# Nanobody substitutions against a Sulfuricurvum plasmid stabilization protein

Target, a plasmid stabilization protein from unclassified Sulfuricurvum: MNFSVFWTDAAQNDLSTLVEHIYQESPQNARTIFHTIRERSESLNRFPERGRVVPELSDIGLFTYRELIIERWRLIYKIDAHRVFVTALFDSRQNMEDILFQRLIRR

Starting nanobody, numbered sequentially: EVQLVESGGGLVQAGGSLRLSCAASGSISSSNLMGWYRQAPGKQRVVVASITNKGKTRYSNSVKGRFTISRDNAKNTVYLQMNSLKPEDTAVYYCWLIKDIDLIYWGQGTQVTVSS

Folding the sequences together gives this model.
């Protein structure tokens, strides 16, 4: 069974911010990371249930979010029928509550 | 919709204490992360403390040991006990609630002023 994979505007902004930051140090690494993250997200078109439910989000009552770990980043997504929505991209070394708050108040 | 109403702010001398309350109402039946942030004039918003529905707490380093966040799930109310207050704690304090990964609510804020 194949799923269609979509990125929310918020997730796309997360990726752009990450890539721009890395680009300041190494344009080559920025391109490599961009392609790695996009490729891993596209792989969710098959067996998207393989990502574990995000424990920090479950702890606050958000039970539908799953993740893939890509190097030091967490790709956060949810499944709706035959669609996968990539909703966020977080640094795995940072506290998720802090990241959520900072992301939400910037709006 | 969620509504948050803060109370308990005011003027206090350095070394004193205040207790803030935040009552949440509306569509809040699911477990949610709640907390406080503060903003002094001309400064950025700074998270002060957070608490989960199971009672797990976190604090910023600047208030750790002086402030205590607590929660009454039956009343959907979160509290911030502020002890050993300093002039640097002067700010508007806002209660917040994260409802979903892309959805946060906050109240109108309550002023806390700490005089030397």

All structures and binding effects here are inferred by computation, not observed in experiments.

## S29D+D100G

Does S29D+D100G help or harm binding?

Prediction: Neither, really, so the starting design remains the baseline. CDR1 position 29 makes no steady contact either way. In CDR3, glycine gives up Asp100's hydrogen bond to target Tyr65. The pose shifts, and binder Ser31 gains a hydrogen bond to the backbone of target Gly61, perhaps offsetting the losses.

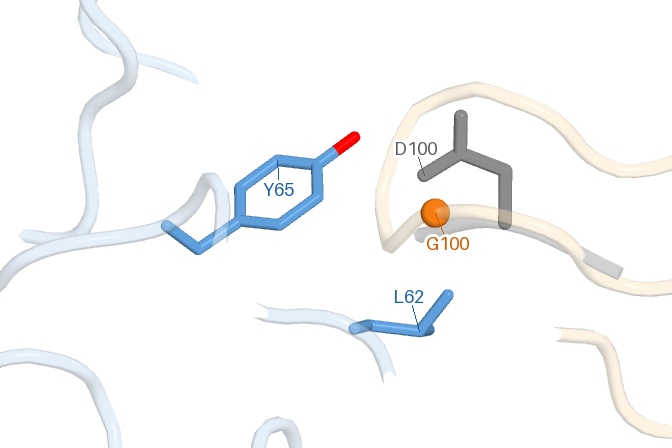
D100G near target Leu62 and Tyr65, with the old side chain gray, the new one orange and target residues blue. Dashes in these pictures mark polar contacts in a single prediction; only those that persist from model to model count as bonds in the text.

## T52R+N53G+I101M

Does T52R+N53G+I101M disrupt association with the target?

Prediction: No, association is promoted, and this mutant becomes the baseline. In CDR2, Thr52 only grazes the target, whereas the long, positive arginine packs against target Ile60 and forms a salt bridge with Glu97. In CDR3, flexible Met101 extends isoleucine's contact with target Tyr65 to hydrophobic Leu57, Ile76 and Phe90. Either gain could matter; position 53 has no steady contact before or after.

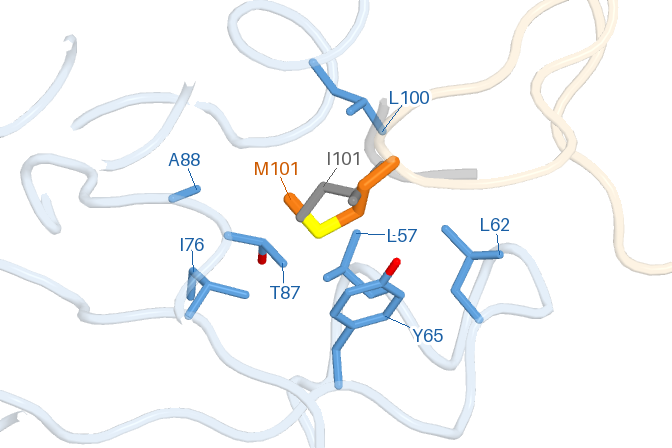
I101M among target Leu57, Tyr65 and Ile76.

## R52T+M101L

Where does R52T+M101L stand relative to the baseline?

Prediction: Far behind. Threonine cannot keep the salt bridge to target Glu97, and leucine retains target Leu57 and Tyr65 but loses Ile76 and Phe90. Binder Leu33 and Ser50 also lose Glu97, so both sites seem to suffer.

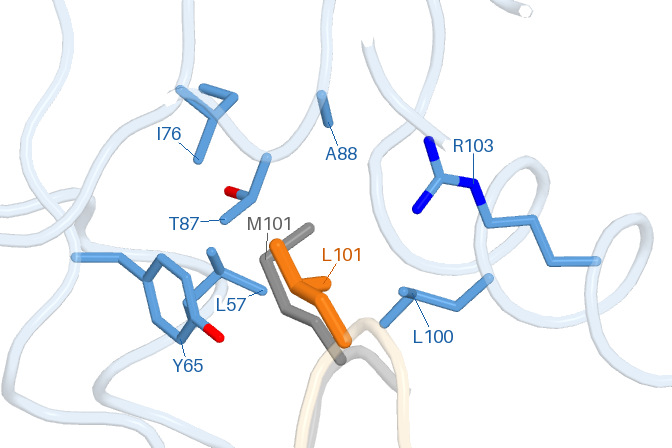
M101L near target Leu57, Tyr65 and Ile76.

## R52I+I104V

Is R52I+I104V better, worse or the same for binding?

Prediction: Much worse, with no reliable pose. Isoleucine lacks the charge that pairs with target Glu97. Valine shortens the CDR3 side chain lying against target Phe101 and Leu104, which may loosen that hydrophobic packing.

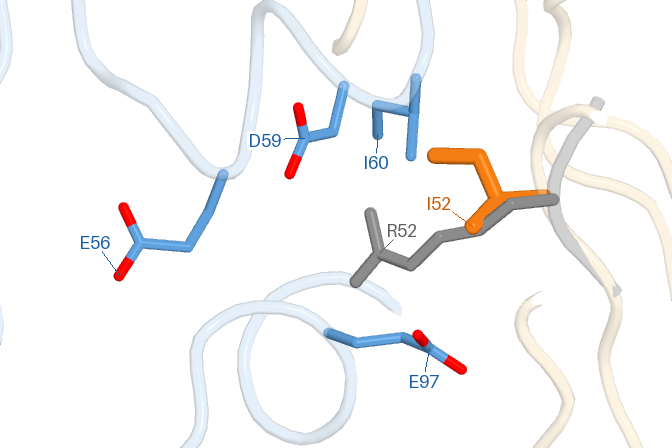
R52I laid onto the baseline's pose, near target Asp59, Ile60 and Glu97.

## D100P+L103Y+I104R

Does D100P+L103Y+I104R help or harm binding?

Prediction: It harms greatly, leaving the binding mode uncertain. Proline constrains CDR3 and cannot supply aspartate's hydrogen bond to target Tyr65. Tyrosine enlarges a position that only brushes the target, while arginine brings charge where isoleucine meets nonpolar target Phe101 and Leu104, a plausible mismatch.

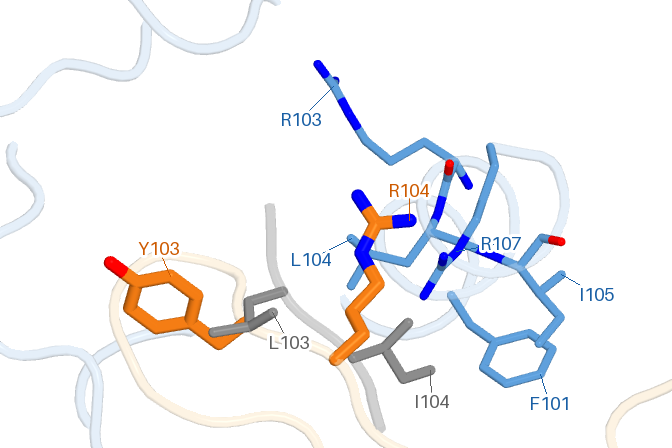
I104R and L103Y laid onto the baseline's pose, near target Phe101, Arg103 and Leu104.

## S50G+R58F+K99Y

Does S50G+R58F+K99Y disrupt association?

Prediction: Yes, association is weakened. In CDR2, glycine drops Ser50's hydrogen bond to target Glu97. Phenylalanine packs against target Phe101 but forfeits Arg58's hydrogen bond to Asn95 and salt bridges to Glu97 and Asp98, apparently a poor trade. CDR3 position 99 stays peripheral.

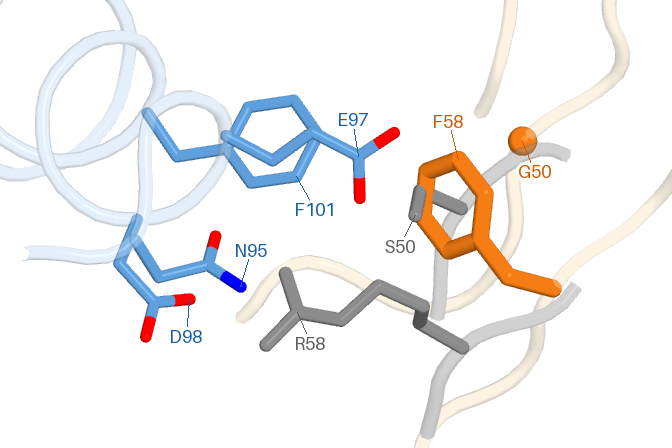
R58F and S50G near target Asn95, Glu97, Asp98 and Phe101.

## L33P+R52M+D100N

How does L33P+R52M+D100N compare with the baseline?

Prediction: It falls far behind, with no dependable pose. Proline replaces the CDR1 leucine resting on target Ile60 and Glu97, and may distort the loop. Methionine is long but cannot form Arg52's salt bridge. Asparagine could in principle still hydrogen-bond to target Tyr65.

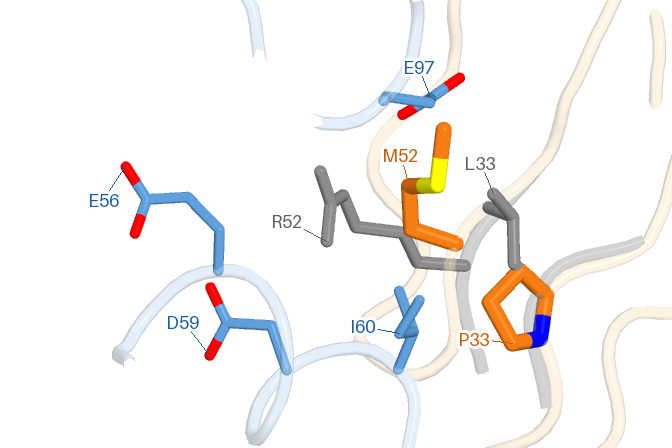
R52M and L33P laid onto the baseline's pose, near target Ile60 and Glu97.

## N32L+S50Y

Does N32L+S50Y bind better, worse or the same?

Prediction: About the same, so the baseline stays. In CDR1, leucine packs against target Gly61, where asparagine only skims Ile60. Tyrosine trades serine's hydrogen bond to target Glu97 for bonds to Asn95 and Asp98, while packing on Glu97. Position 50 evidently has room for a larger hydroxyl-bearing side chain.

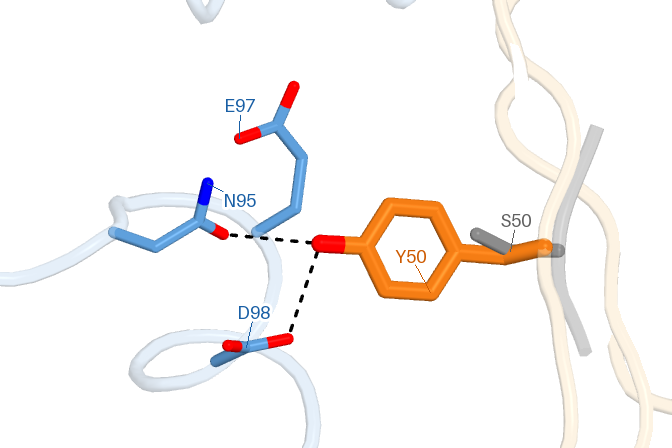
S50Y near target Asn95, Glu97 and Asp98.

## W96F+M101D

Does W96F+M101D help or harm binding?

Prediction: It harms greatly, and the pose changes. Phenylalanine preserves CDR3 Trp96's contact with target Phe101. Aspartate leaves methionine's hydrophobic pocket to contact target Leu62 and hydrogen-bond to Thr64, probably because burying a charge there is costly.

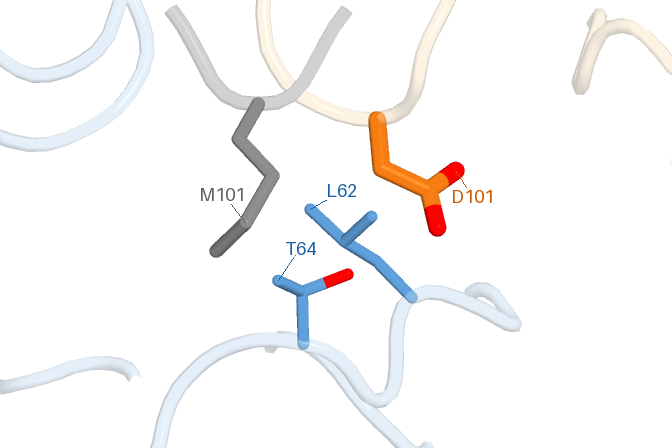
M101D near target Leu62 and Thr64, with the old binder laid onto the new pose.

## N32E+W96D+I98M

Does N32E+W96D+I98M disrupt association?

Prediction: Yes, severely. Aspartate loses tryptophan's packing against target Phe101, and methionine keeps only Leu100 of CDR3 Ile98's two target partners, Leu100 and Leu104. Position 32 remains marginal. New salt bridges from binder Arg52 and Lys54 to target Asp59 apparently cannot replace the hydrophobic contacts.

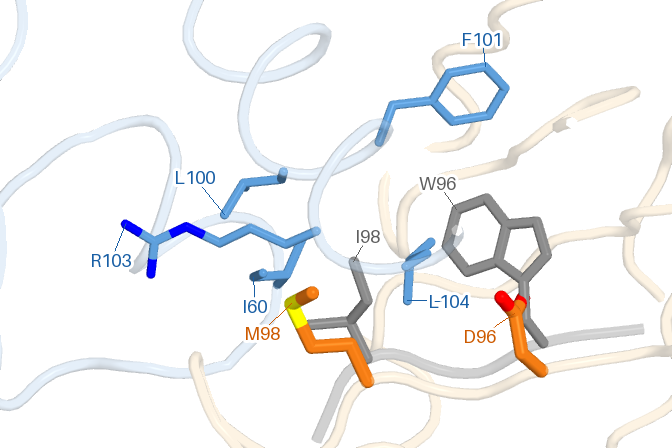
I98M and W96D near target Leu100, Phe101 and Leu104.

## S31G+I98L+L103I

Where does S31G+I98L+L103I stand against the baseline?

Prediction: Behind it. Glycine turns a glancing CDR1 contact into a backbone hydrogen bond with target Gly61, and position 103 stays peripheral. Leucine at 98 only brushes target Leu100 and Leu104, suggesting that isoleucine's branching fits them better.

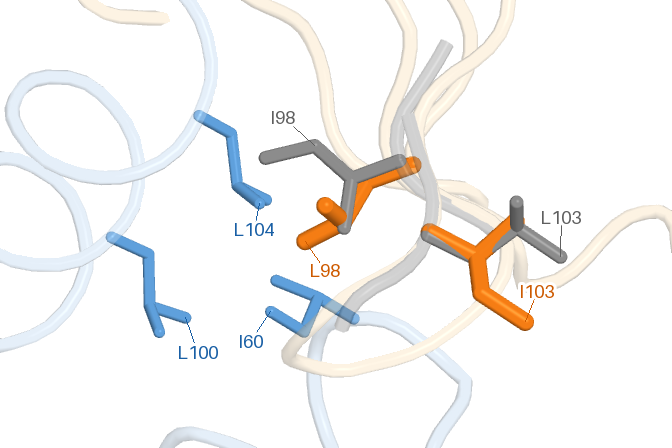
I98L and L103I near target Ile60, Leu100 and Leu104.

## R58K+D102P

Is R58K+D102P better, worse or the same for binding?

Prediction: Much worse, without a trustworthy pose. Lysine keeps the charge but lacks the broad, multi-donor tip with which arginine engages target Asn95, Glu97 and Asp98. Asp102 hardly contacts the target here, though proline could reshape CDR3. Either substitution may be responsible.

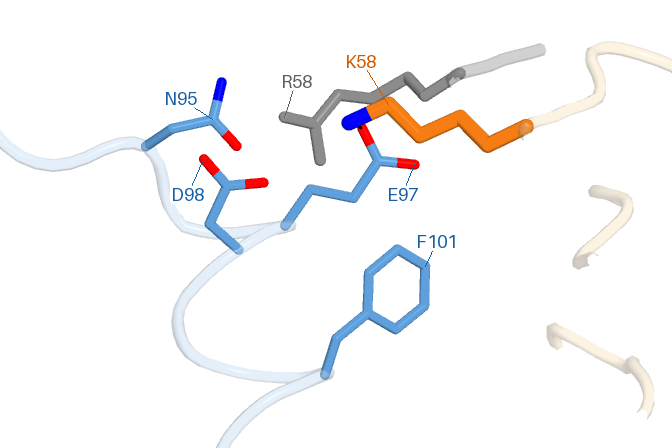
R58K near target Asn95, Glu97 and Asp98.

## L33Y+S50N+D100N

Does L33Y+S50N+D100N help or harm binding?

Prediction: It harms greatly, and no convincing pose emerges. Tyrosine may crowd leucine's place against target Ile60 and Glu97. The asparagines alter the hydrogen-bond partners of target Glu97 and Tyr65, but the cause remains unresolved.

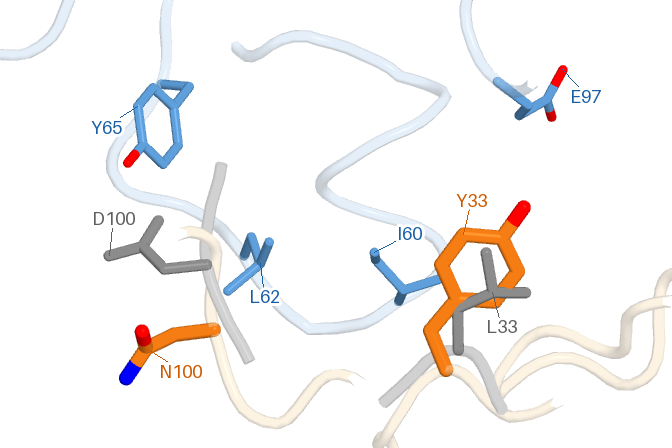
L33Y and D100N near target Ile60, Tyr65 and Glu97.

## L33I+R52T+R58Y

Does L33I+R52T+R58Y disrupt association?

Prediction: Yes, severely, with no reliable placement. Both arginines that pair with acidic target Glu97 and Asp98 become neutral, a likely cost. Isoleucine also changes the shape presented to target Ile60.

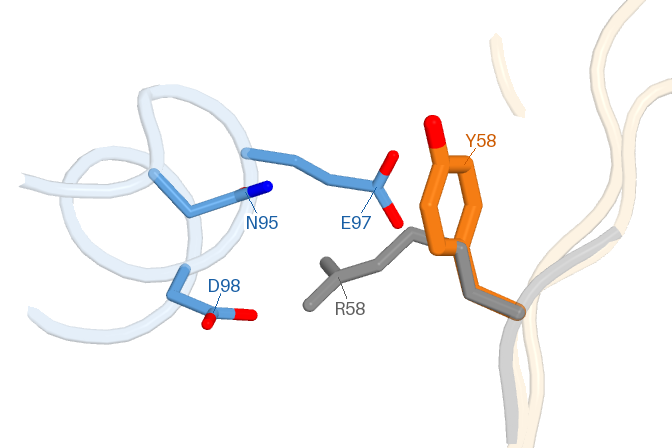
R58Y laid onto the baseline's pose, near target Asn95, Glu97 and Asp98.

## N32R+M101I

How does N32R+M101I compare with the baseline?

Prediction: It moves ahead and becomes the baseline. Arginine reaches farther than asparagine, hydrogen-bonding to the backbone of target Gly61 and packing against Leu62. Isoleucine keeps target Tyr65 and Phe90 while releasing Leu57 and Ile76, so filling the whole pocket seems unnecessary. Binder Asp102 also regains its starting salt bridge with target Arg103.

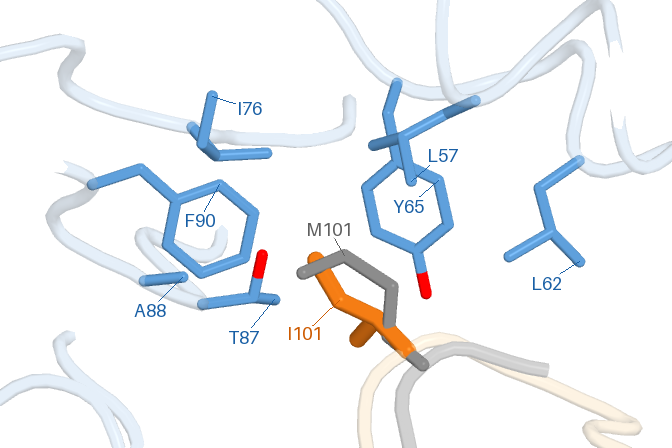
M101I near target Leu57, Tyr65, Ile76 and Phe90.

## R32N+I98L+I101L

Does R32N+I98L+I101L bind better, worse or the same?

Prediction: Much worse. Asparagine loses arginine's hold on target Gly61 and Leu62, Leu98 again sits loosely against target Leu100 and Leu104, and the salt bridge to target Arg103 disappears. Leu101 contacts more target residues than isoleucine, adding Leu57 and Leu100, yet the mutant still falls back.

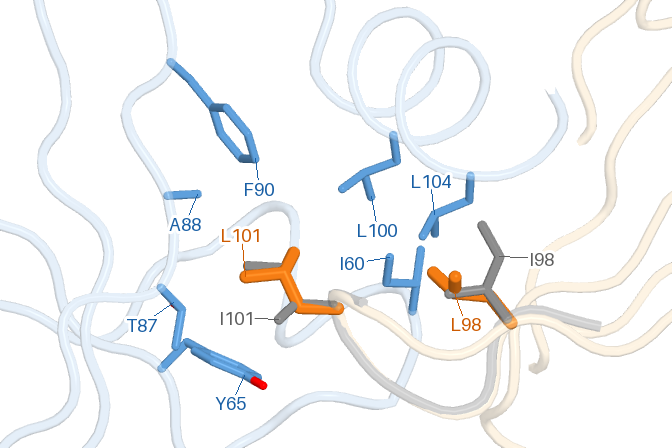
I101L and I98L near target Tyr65, Phe90, Leu100 and Leu104.

## The best design and what this target wants

The best design carries N32R+T52R+N53G, with position 101 back at isoleucine. It is predicted to bind far better than the start, with a confidently modelled interface.

Its sequence: EVQLVESGGGLVQAGGSLRLSCAASGSISSSRLMGWYRQAPGKQRVVVASIRGKGKTRYSNSVKGRFTISRDNAKNTVYLQMNSLKPEDTAVYYCWLIKDIDLIYWGQGTQVTVSS

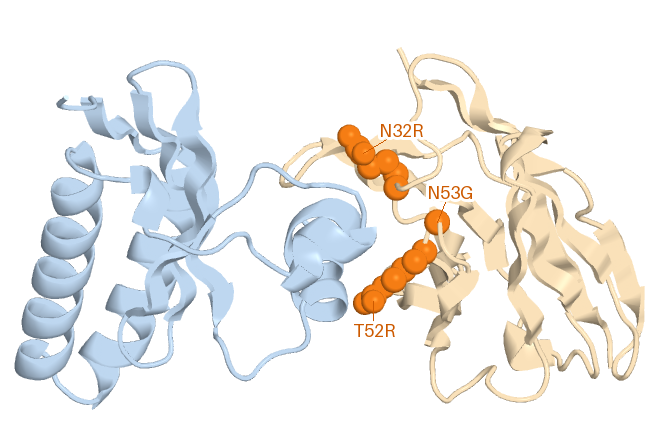
The whole final complex, with the target pale blue, the binder pale orange and side chains that differ from the start as orange spheres.

The predictions favor long, positive side chains facing the target's acidic residues: binder Arg52 for Asp59 and Glu97, and binder Arg58 for Asp98 and neighboring Asn95. Binder Arg32 adds a hold on the target's Gly61–Leu62 loop, and binder Asp102 pairs with target Arg103. Binder position 50 accommodates serine or tyrosine.

Elsewhere they favor well-fitted hydrophobic side chains. Binder Leu33 meets target Ile60, and isoleucine or methionine at binder position 101 meets target Tyr65 and Phe90. Binder Trp96, Ile98 and Ile104, with framework Tyr37, Arg45 and Val47, cover the target helix bearing Leu100, Phe101, Leu104 and Ile105.

The predictions argue against replacing Arg52 or Arg58, putting charge at binder positions 96, 101 or 104, using leucine at 98 or 101, and introducing proline into the contacting loops. Because every mutant combines substitutions, these preferences for individual positions remain inferences.